# Varying a minibinder against the ribonuclease VapC

VapC ribonucleases are the RNA-cutting toxins of a widespread family of toxin–antitoxin systems. The target here was a VapC from Alphaproteobacteria, and the site was a mostly helical surface where leucines and alanines lay among polar and charged side chains.

Target sequence: MVVDTSAIVAILNQEPDALAIAQRLAGKQQILMSAATLMECGTVIVRRYGAAGTAELTGLLARLRVTIVALSAEHAQVGIEAYALYGRGTGHRANLNMGDCFAYALAKTRNLPLLFKGDDFIHTDIEPALKPA

Starting binder, 77 residues: MDPLVRRVAEMIRDYRQGNADGAVARLRALTDREDRERAIDTLDILADGGPGRQQSVRELIALLKEVNAELVAAEDN

Here is the predicted structure of the unmutated complex.
């Protein structure tokens, strides 16, 4: 599966849905993250917790055995197309920001489900890794 | 809710309320080794969710890993 920033931040912030997200990540399955998503996630954590938070982020990603995937030109093009369809200013319910488009592009190009939190990606064509109740 | 998610939440609640035996009993009730390992993996992931805020989860993990090792040894005999 591919992971979005929102899922990782939910665990690190101990948000109410962290348990369900952690359970979905448990086991031996392959977990992918775009390098651009990693940078976004890292800056969110640094902003909230300072540089000390990067150790917690690094430790979590290592536990999950996350494979970091380089951002390719194909990913950039797919991300631009996603922003044109679902992005801020389109009026679309998904209302994706630029960071969402990094995770979308990897999930779309690999034909993999995306693990996310919130009300954005559920309105796109991406398969959710964690189905809403 | 995923039944395993609810069971892990109940293990945490029991442990935080001082009922370590109740938490252990919930692990022992998972007769499938894979389910016990997934429950512990879930707890391990949550324990990385911030410094000091998951201390009871780390204590619970240590307890449950010890119990699971005993169960695995019995199953392999």
């Amino acid at each position: 599966m591919v992971v979005d920033t929102s899922a990782i931040v939910a665990i690190l912030n101990q948000e109410p849905d962290a348990l369900a997200i952690a359970q979905r990540l448990a086991g031996k399955q392959q977990i992918l993250m775009s390098a651009a998503t990693l940078m976004e996630c890292g800056t969110v954590i640094v902003r909230r917790y300072g540089a000390a938070g990067t150790a917690e982020l690094t430790g979590l990603l290592a536990r999950l055995r996350v494979t970091i995937v380089a951002l390719s030109a194909e990913h950039a093009q797919v991300g631009i197309e996603a922003y044109a369809l679902y992005g801020r200013g389109t009026g679309h319910r998904a209302n994706l920001n630029m960071g969402d488009c990094f995770a979308y592009a990897l999930a779309k190009t690999r034909n993999l489900p995306l693990l996310f939190k919130g009300d954005d990606f559920i309105h796109t064509d991406i398969e959710p890794a964690l189905k809403p109740a | 809710m995923d039944p395993l998610v609810r069971r892990v939440a109940e293990m945490i609640r029991d442990y935080r309320q001082g009922n370590a035996d109740g938490a252990v009993a919930r692990l022992r009730a998972l007769t499938d080794r894979e389910d016990r390992e997934r429950a512990i993996d879930t707890l391990d992931i949550l324990a990385d969710g911030g410094p000091g805020r998951q201390q009871s989860v780390r204590e619970l993990i240590a307890l449950l890993k010890e119990v699971n090792a005993e169960l695995v040894a019995a199953e392999d005999n």

In the starting complex, binder helix 1 rested against target L19, A20 and Q23. Helix 3 covered the target's A18 to A26 stretch and reached L60, R63 and L64, while the following loop and helix 4 approached target Q14 and E56.

Every structure here was modeled, and every binding outcome was predicted rather than measured. Each variant was made from, and compared with, the best design so far.

## D41N

Predicted binding was about the same with D41N, so the starting design stayed in place. On helix 3, asparagine touched target A26 just as aspartate had, suggesting that this contact did not need a negative charge. Elsewhere, binder R38 came against target A26 and near the like-charged R24, while binder P51 and Q54 lost their contacts.

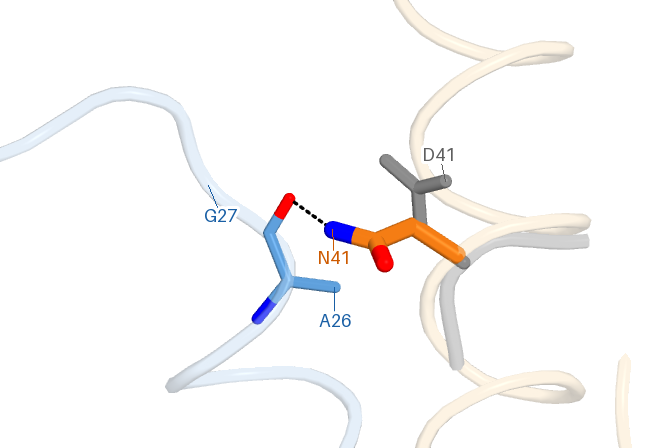
D41N beside target A26 and G27, with the old side chain gray, the new one orange and target residues blue. Dashes in these pictures mark polar contacts in a single prediction; the text counts only contacts that most of the models share.

## P51K

P51K, in helix 4, was predicted to be harmless but no improvement, and was not kept. Lysine preserved proline's contact with target E56 and added a salt bridge. Surface charges are already well served by water, which may explain why pairing them brought no gain.

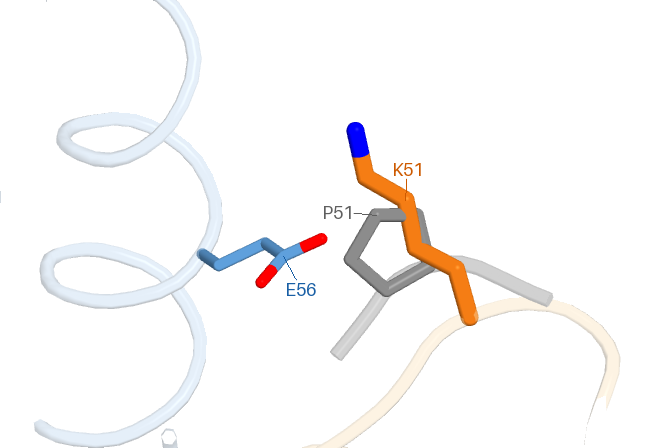
P51K next to target E56.

## A9F + G49H

The A9F + G49H variant was a poorer predicted binder. Binder A9, on helix 1, had only grazed target L19, while the backbone of loop residue G49 had hydrogen-bonded to target Q14. The variant could not be placed reliably on the target. Both mutations added bulk, so crowding was plausible, but neither could be singled out.

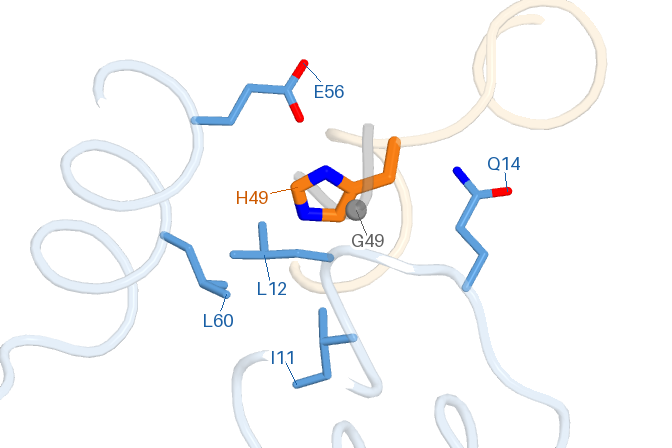
G49H among target I11, L12, Q14, E56 and L60.

## D41P + G49A

With D41P + G49A, predicted binding was far weaker. No trustworthy pose showed what became of the earlier contacts with target A26 and Q14. Proline lacks the backbone NH that a helix uses for hydrogen bonding, so it may have distorted helix 3. Alanine may also have restricted a loop shape open to glycine.

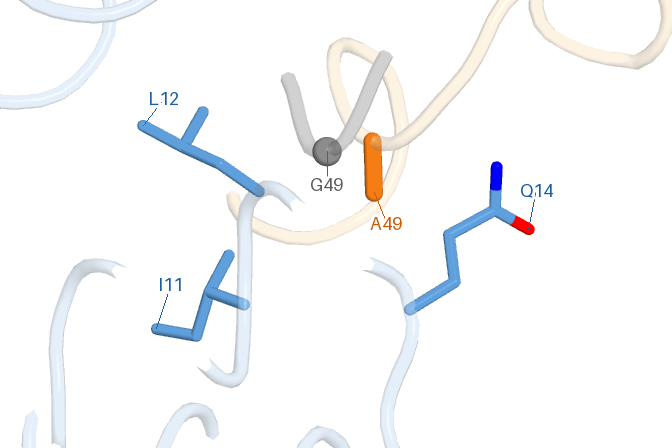
G49A near target I11, L12 and Q14.

## A9D

A9D left predicted binding essentially unchanged and was set aside. Aspartate made fuller contact with target L19 than alanine had, while binder Q54 stopped leaning on target Q14. A carboxylate offers little to a leucine, so the closer approach was probably of little value.

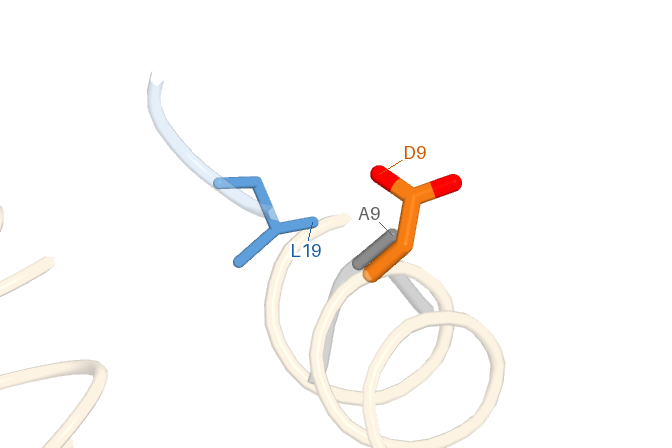
A9D beside target L19.

## L46P

L46P was predicted to be very harmful. The original leucine, late in helix 3, had lain across target A18, L19 and A22, and the proline variant had no dependable pose. Proline likely both removed that nonpolar cover and disturbed the helix.

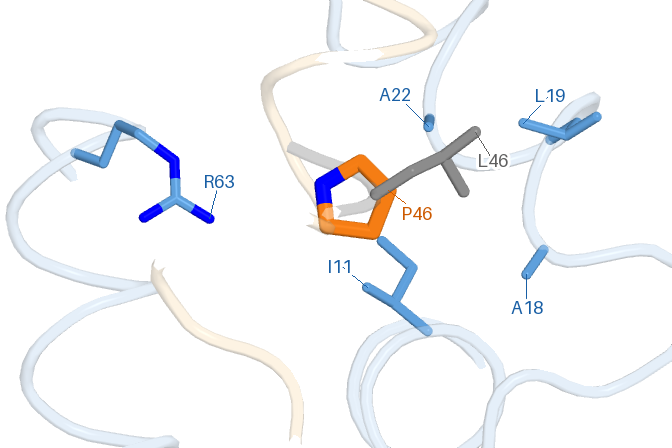
L46P with target I11, A18, L19, A22 and R63.

## L46F

L46F gave a better predicted binder and became the best design so far. Phenylalanine still covered target A18 and L19, but it exchanged the A22 contact for one with Q14, to which its backbone also hydrogen-bonded. The broad ring may have suited this patch better than leucine did. The gain came even though binder I45 lost touch with target I11, and binder R53 and Q54 no longer rested against target Q14.

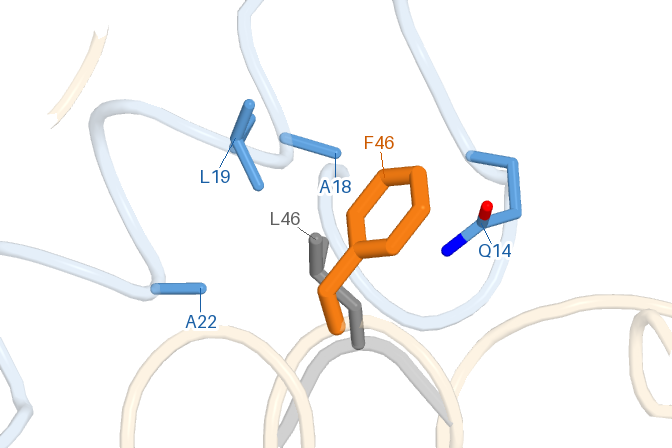
L46F with target Q14, A18, L19 and A22.

## D41I

Adding D41I to the L46F design made no real difference to predicted binding, and it was not retained. Isoleucine met target A26 as aspartate had, while binder D44 lost its salt bridge to target R63. Together with D41N, this suggested that position 41 accepted charged, neutral polar and nonpolar side chains alike.

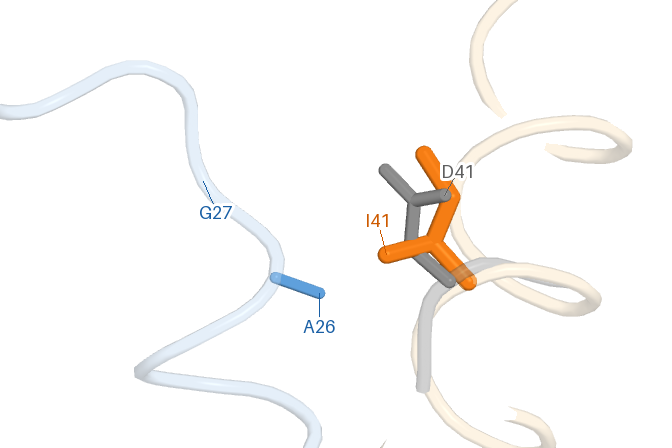
D41I beside target A26 and G27.

## V8I

Predicted binding was stronger with V8I, which joined L46F in the best design so far. Both valine and isoleucine reached from helix 1 to target L19, so the residue gained no new partner. Isoleucine's extra carbon probably filled the space against that leucine more snugly.

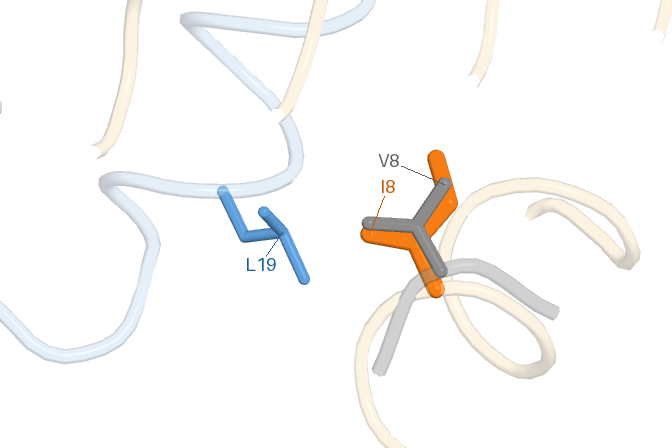
V8I against target L19.

## R38K + I45V

R38K + I45V, both on helix 3, produced a far poorer predicted binder. Arginine had hydrogen-bonded to the backbone of target Q23 and A26, whereas lysine merely touched Q23. Valine kept isoleucine's contacts with target A22, A26 and L64 but fell short of L25 and R63, and binder D44 also drew away from R63.

Both swaps were chemically conservative, yet lysine lacks arginine's forked hydrogen-bonding group and valine has less reach than isoleucine. Either or both could have caused the drop.

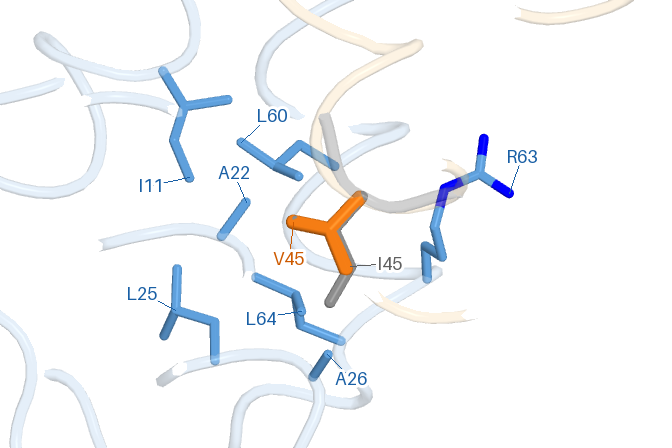
I45V among target I11, A22, L25, A26, L60, R63 and L64.

## P51V

P51V was predicted to be neutral and was not carried forward. In the best design so far, P51 had no consistent target partner. Valine touched target E56 and offered it a backbone hydrogen bond, which proline cannot donate. As with lysine, extra contact here seemed to count for little.

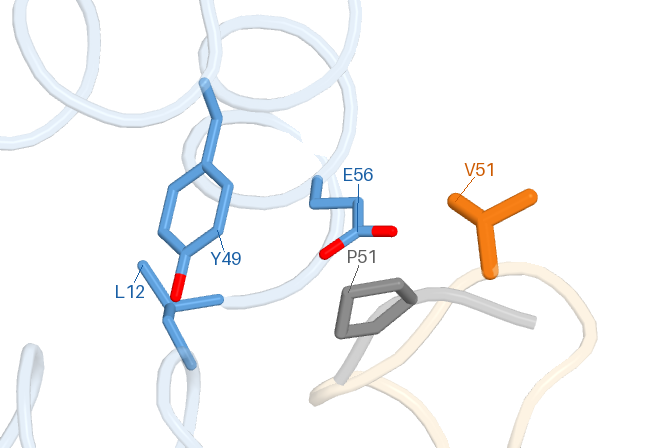
P51V near target L12, Y49 and E56.

## V5F + F46V

Predicted binding became much weaker with V5F + F46V. On helix 1, phenylalanine met the same target residues as valine had: L19, A20 and Q23. At binder position 46, valine held only target L19, giving up A18 and Q14, hydrogen bond included. Binder I45 also lost target R63, while binder D2 gained a hydrogen bond to target Q23.

The shrunken footprint at position 46 was a likely contributor, though an oversized ring at position 5 could not be ruled out.

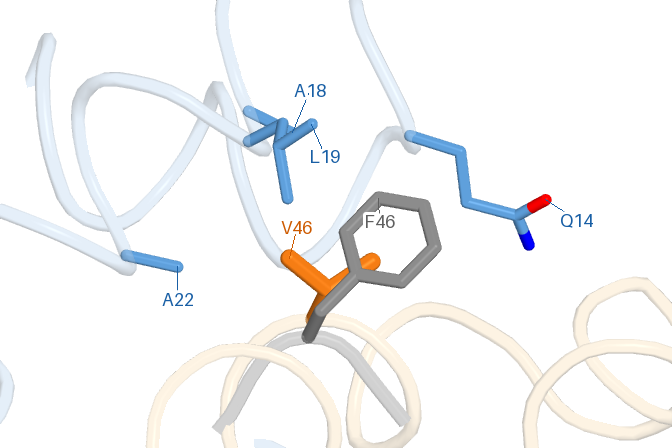
F46V with target Q14, A18, L19 and A22.

## R53Y

R53Y, in helix 4, made a far poorer predicted binder. Neither arginine nor tyrosine engaged the target consistently, and the only contact lost was between binder I45 and target R63. The contacts did not explain so large an effect.

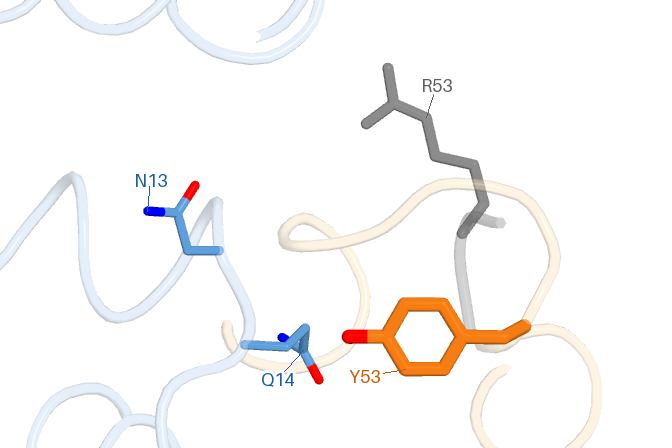
R53Y near target N13 and Q14, with the old binder laid onto the new pose.

## F46L + G50Q

Together, F46L + G50Q were predicted to be harmful. Leucine kept target A18 and L19 but lost phenylalanine's interactions with Q14. Glutamine in the loop settled against Q14, which glycine had only brushed, and binder R53 joined it there. Meanwhile, binder I12 left target L19, and binder R38 lost its hydrogen bond to target Q23.

The result fitted the earlier advantage of phenylalanine over leucine, although the share due to G50Q was unknown.

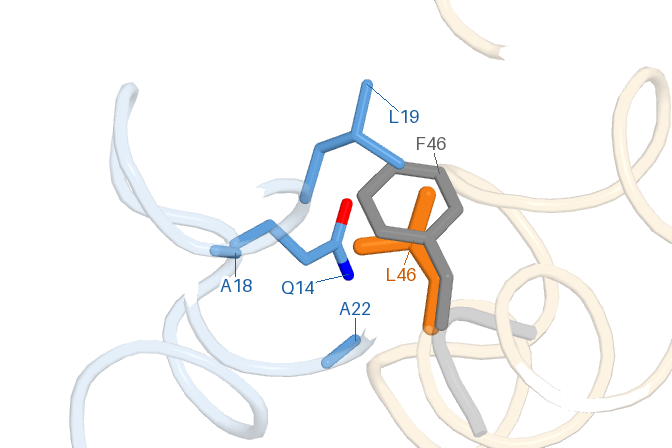
F46L with target Q14, A18, L19 and A22.

## D44E + D48A

D44E + D48A was predicted to be helpful, and both mutations entered the best design so far. Beforehand, both helix 3 aspartates had touched target R63, with D48 forming the salt bridge while also lying against target L60. Afterward, the longer E44 took over the salt bridge, and A48 touched only L60.

This plausibly matched each target residue with a more suitable partner, an acid for the arginine and a methyl group for the leucine. Glutamate and alanine also favor helices more than aspartate does. Neither mutation was tried alone, so the credit belonged to the pair.

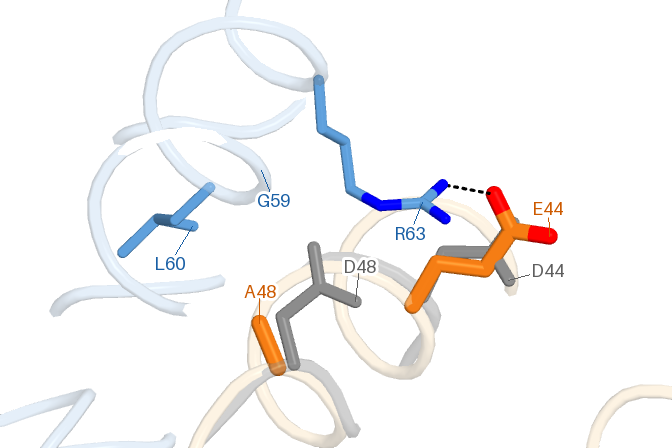
D44E + D48A beside target G59, L60 and R63.

## E44Q

Predicted binding held steady with E44Q, and glutamate stayed. Glutamine still lay against target R63, with a hydrogen bond replacing the salt bridge. A polar side chain of this length apparently sufficed, even without a charge.

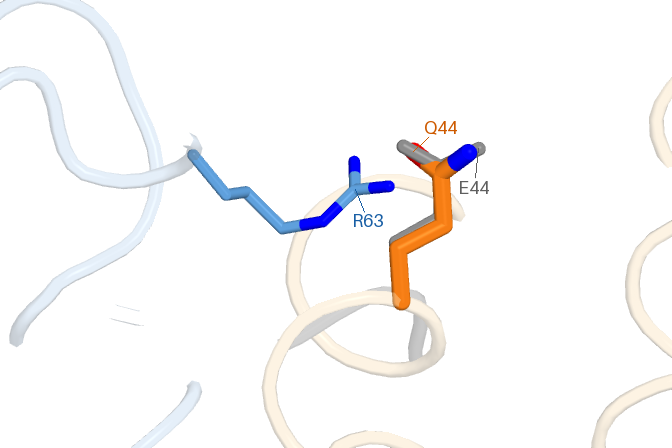
E44Q next to target R63.

## R53N

R53N was neither a better nor a poorer predicted binder, so arginine remained. Both side chains only skimmed target Q14. Arginine thus appeared dispensable, hinting that the trouble with R53Y had come from adding tyrosine rather than from removing a charge.

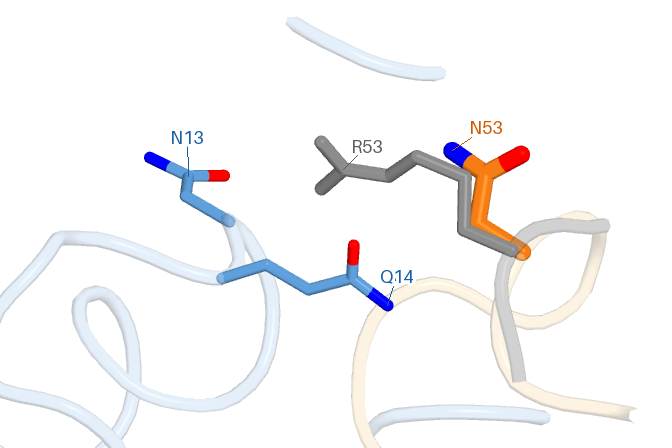
R53N near target N13 and Q14.

## A9M + R53F

A9M + R53F weakened predicted binding and was not kept. Methionine pressed against target L19 and phenylalanine against target Q14, where the old residues had made only glancing contact. These added contacts did not account for the loss. A ring at position 53 echoed R53Y, but methionine may also have contributed.

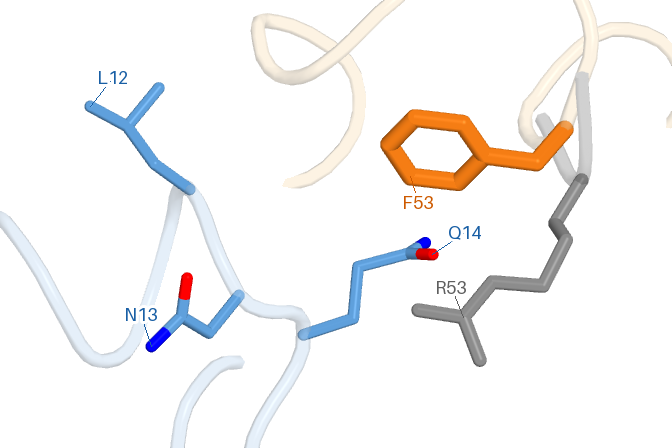
R53F near target L12, N13 and Q14.

## The final design

The best design overall carried V8I + D44E + L46F + D48A. It was a far better predicted binder than the start, and its interface was modeled with confidence.

Final sequence: MDPLVRRIAEMIRDYRQGNADGAVARLRALTDREDRERAIDTLEIFAAGGPGRQQSVRELIALLKEVNAELVAAEDN

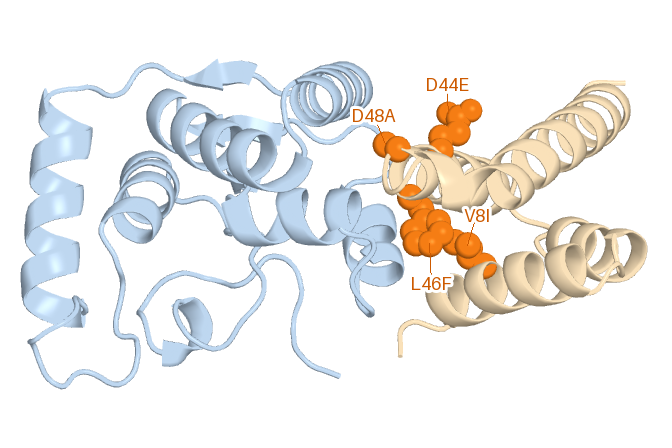
The whole final complex, with the target pale blue, the binder pale orange and the side chains that differ from the start as orange spheres.

## What this VapC wants from a binder

The predictions favored well-fitted nonpolar side chains over the target's helices. Binder V5, I8 and I12 gathered around target L19, with isoleucine preferred to valine at position 8. At binder position 46, over target A18 and L19, phenylalanine did best. Binder T42 met target A22 and Q23, and binder I45 spanned target A22, L25, A26 and L64.

Around this core, the favored design had R38 hydrogen-bonding to the target backbone and a small nonpolar A48 against target L60. At binder position 44, either glutamate or glutamine suited target R63. Binder positions 41 and 51 tolerated varied chemistry without benefit.

The predictions argued against proline in helix 3 and aromatic rings at position 53, most directly for L46P and R53Y. On evidence from paired mutations only, they also discouraged shrinking the binder's I45 or F46 to valine, replacing R38 with lysine, or giving G49 a side chain.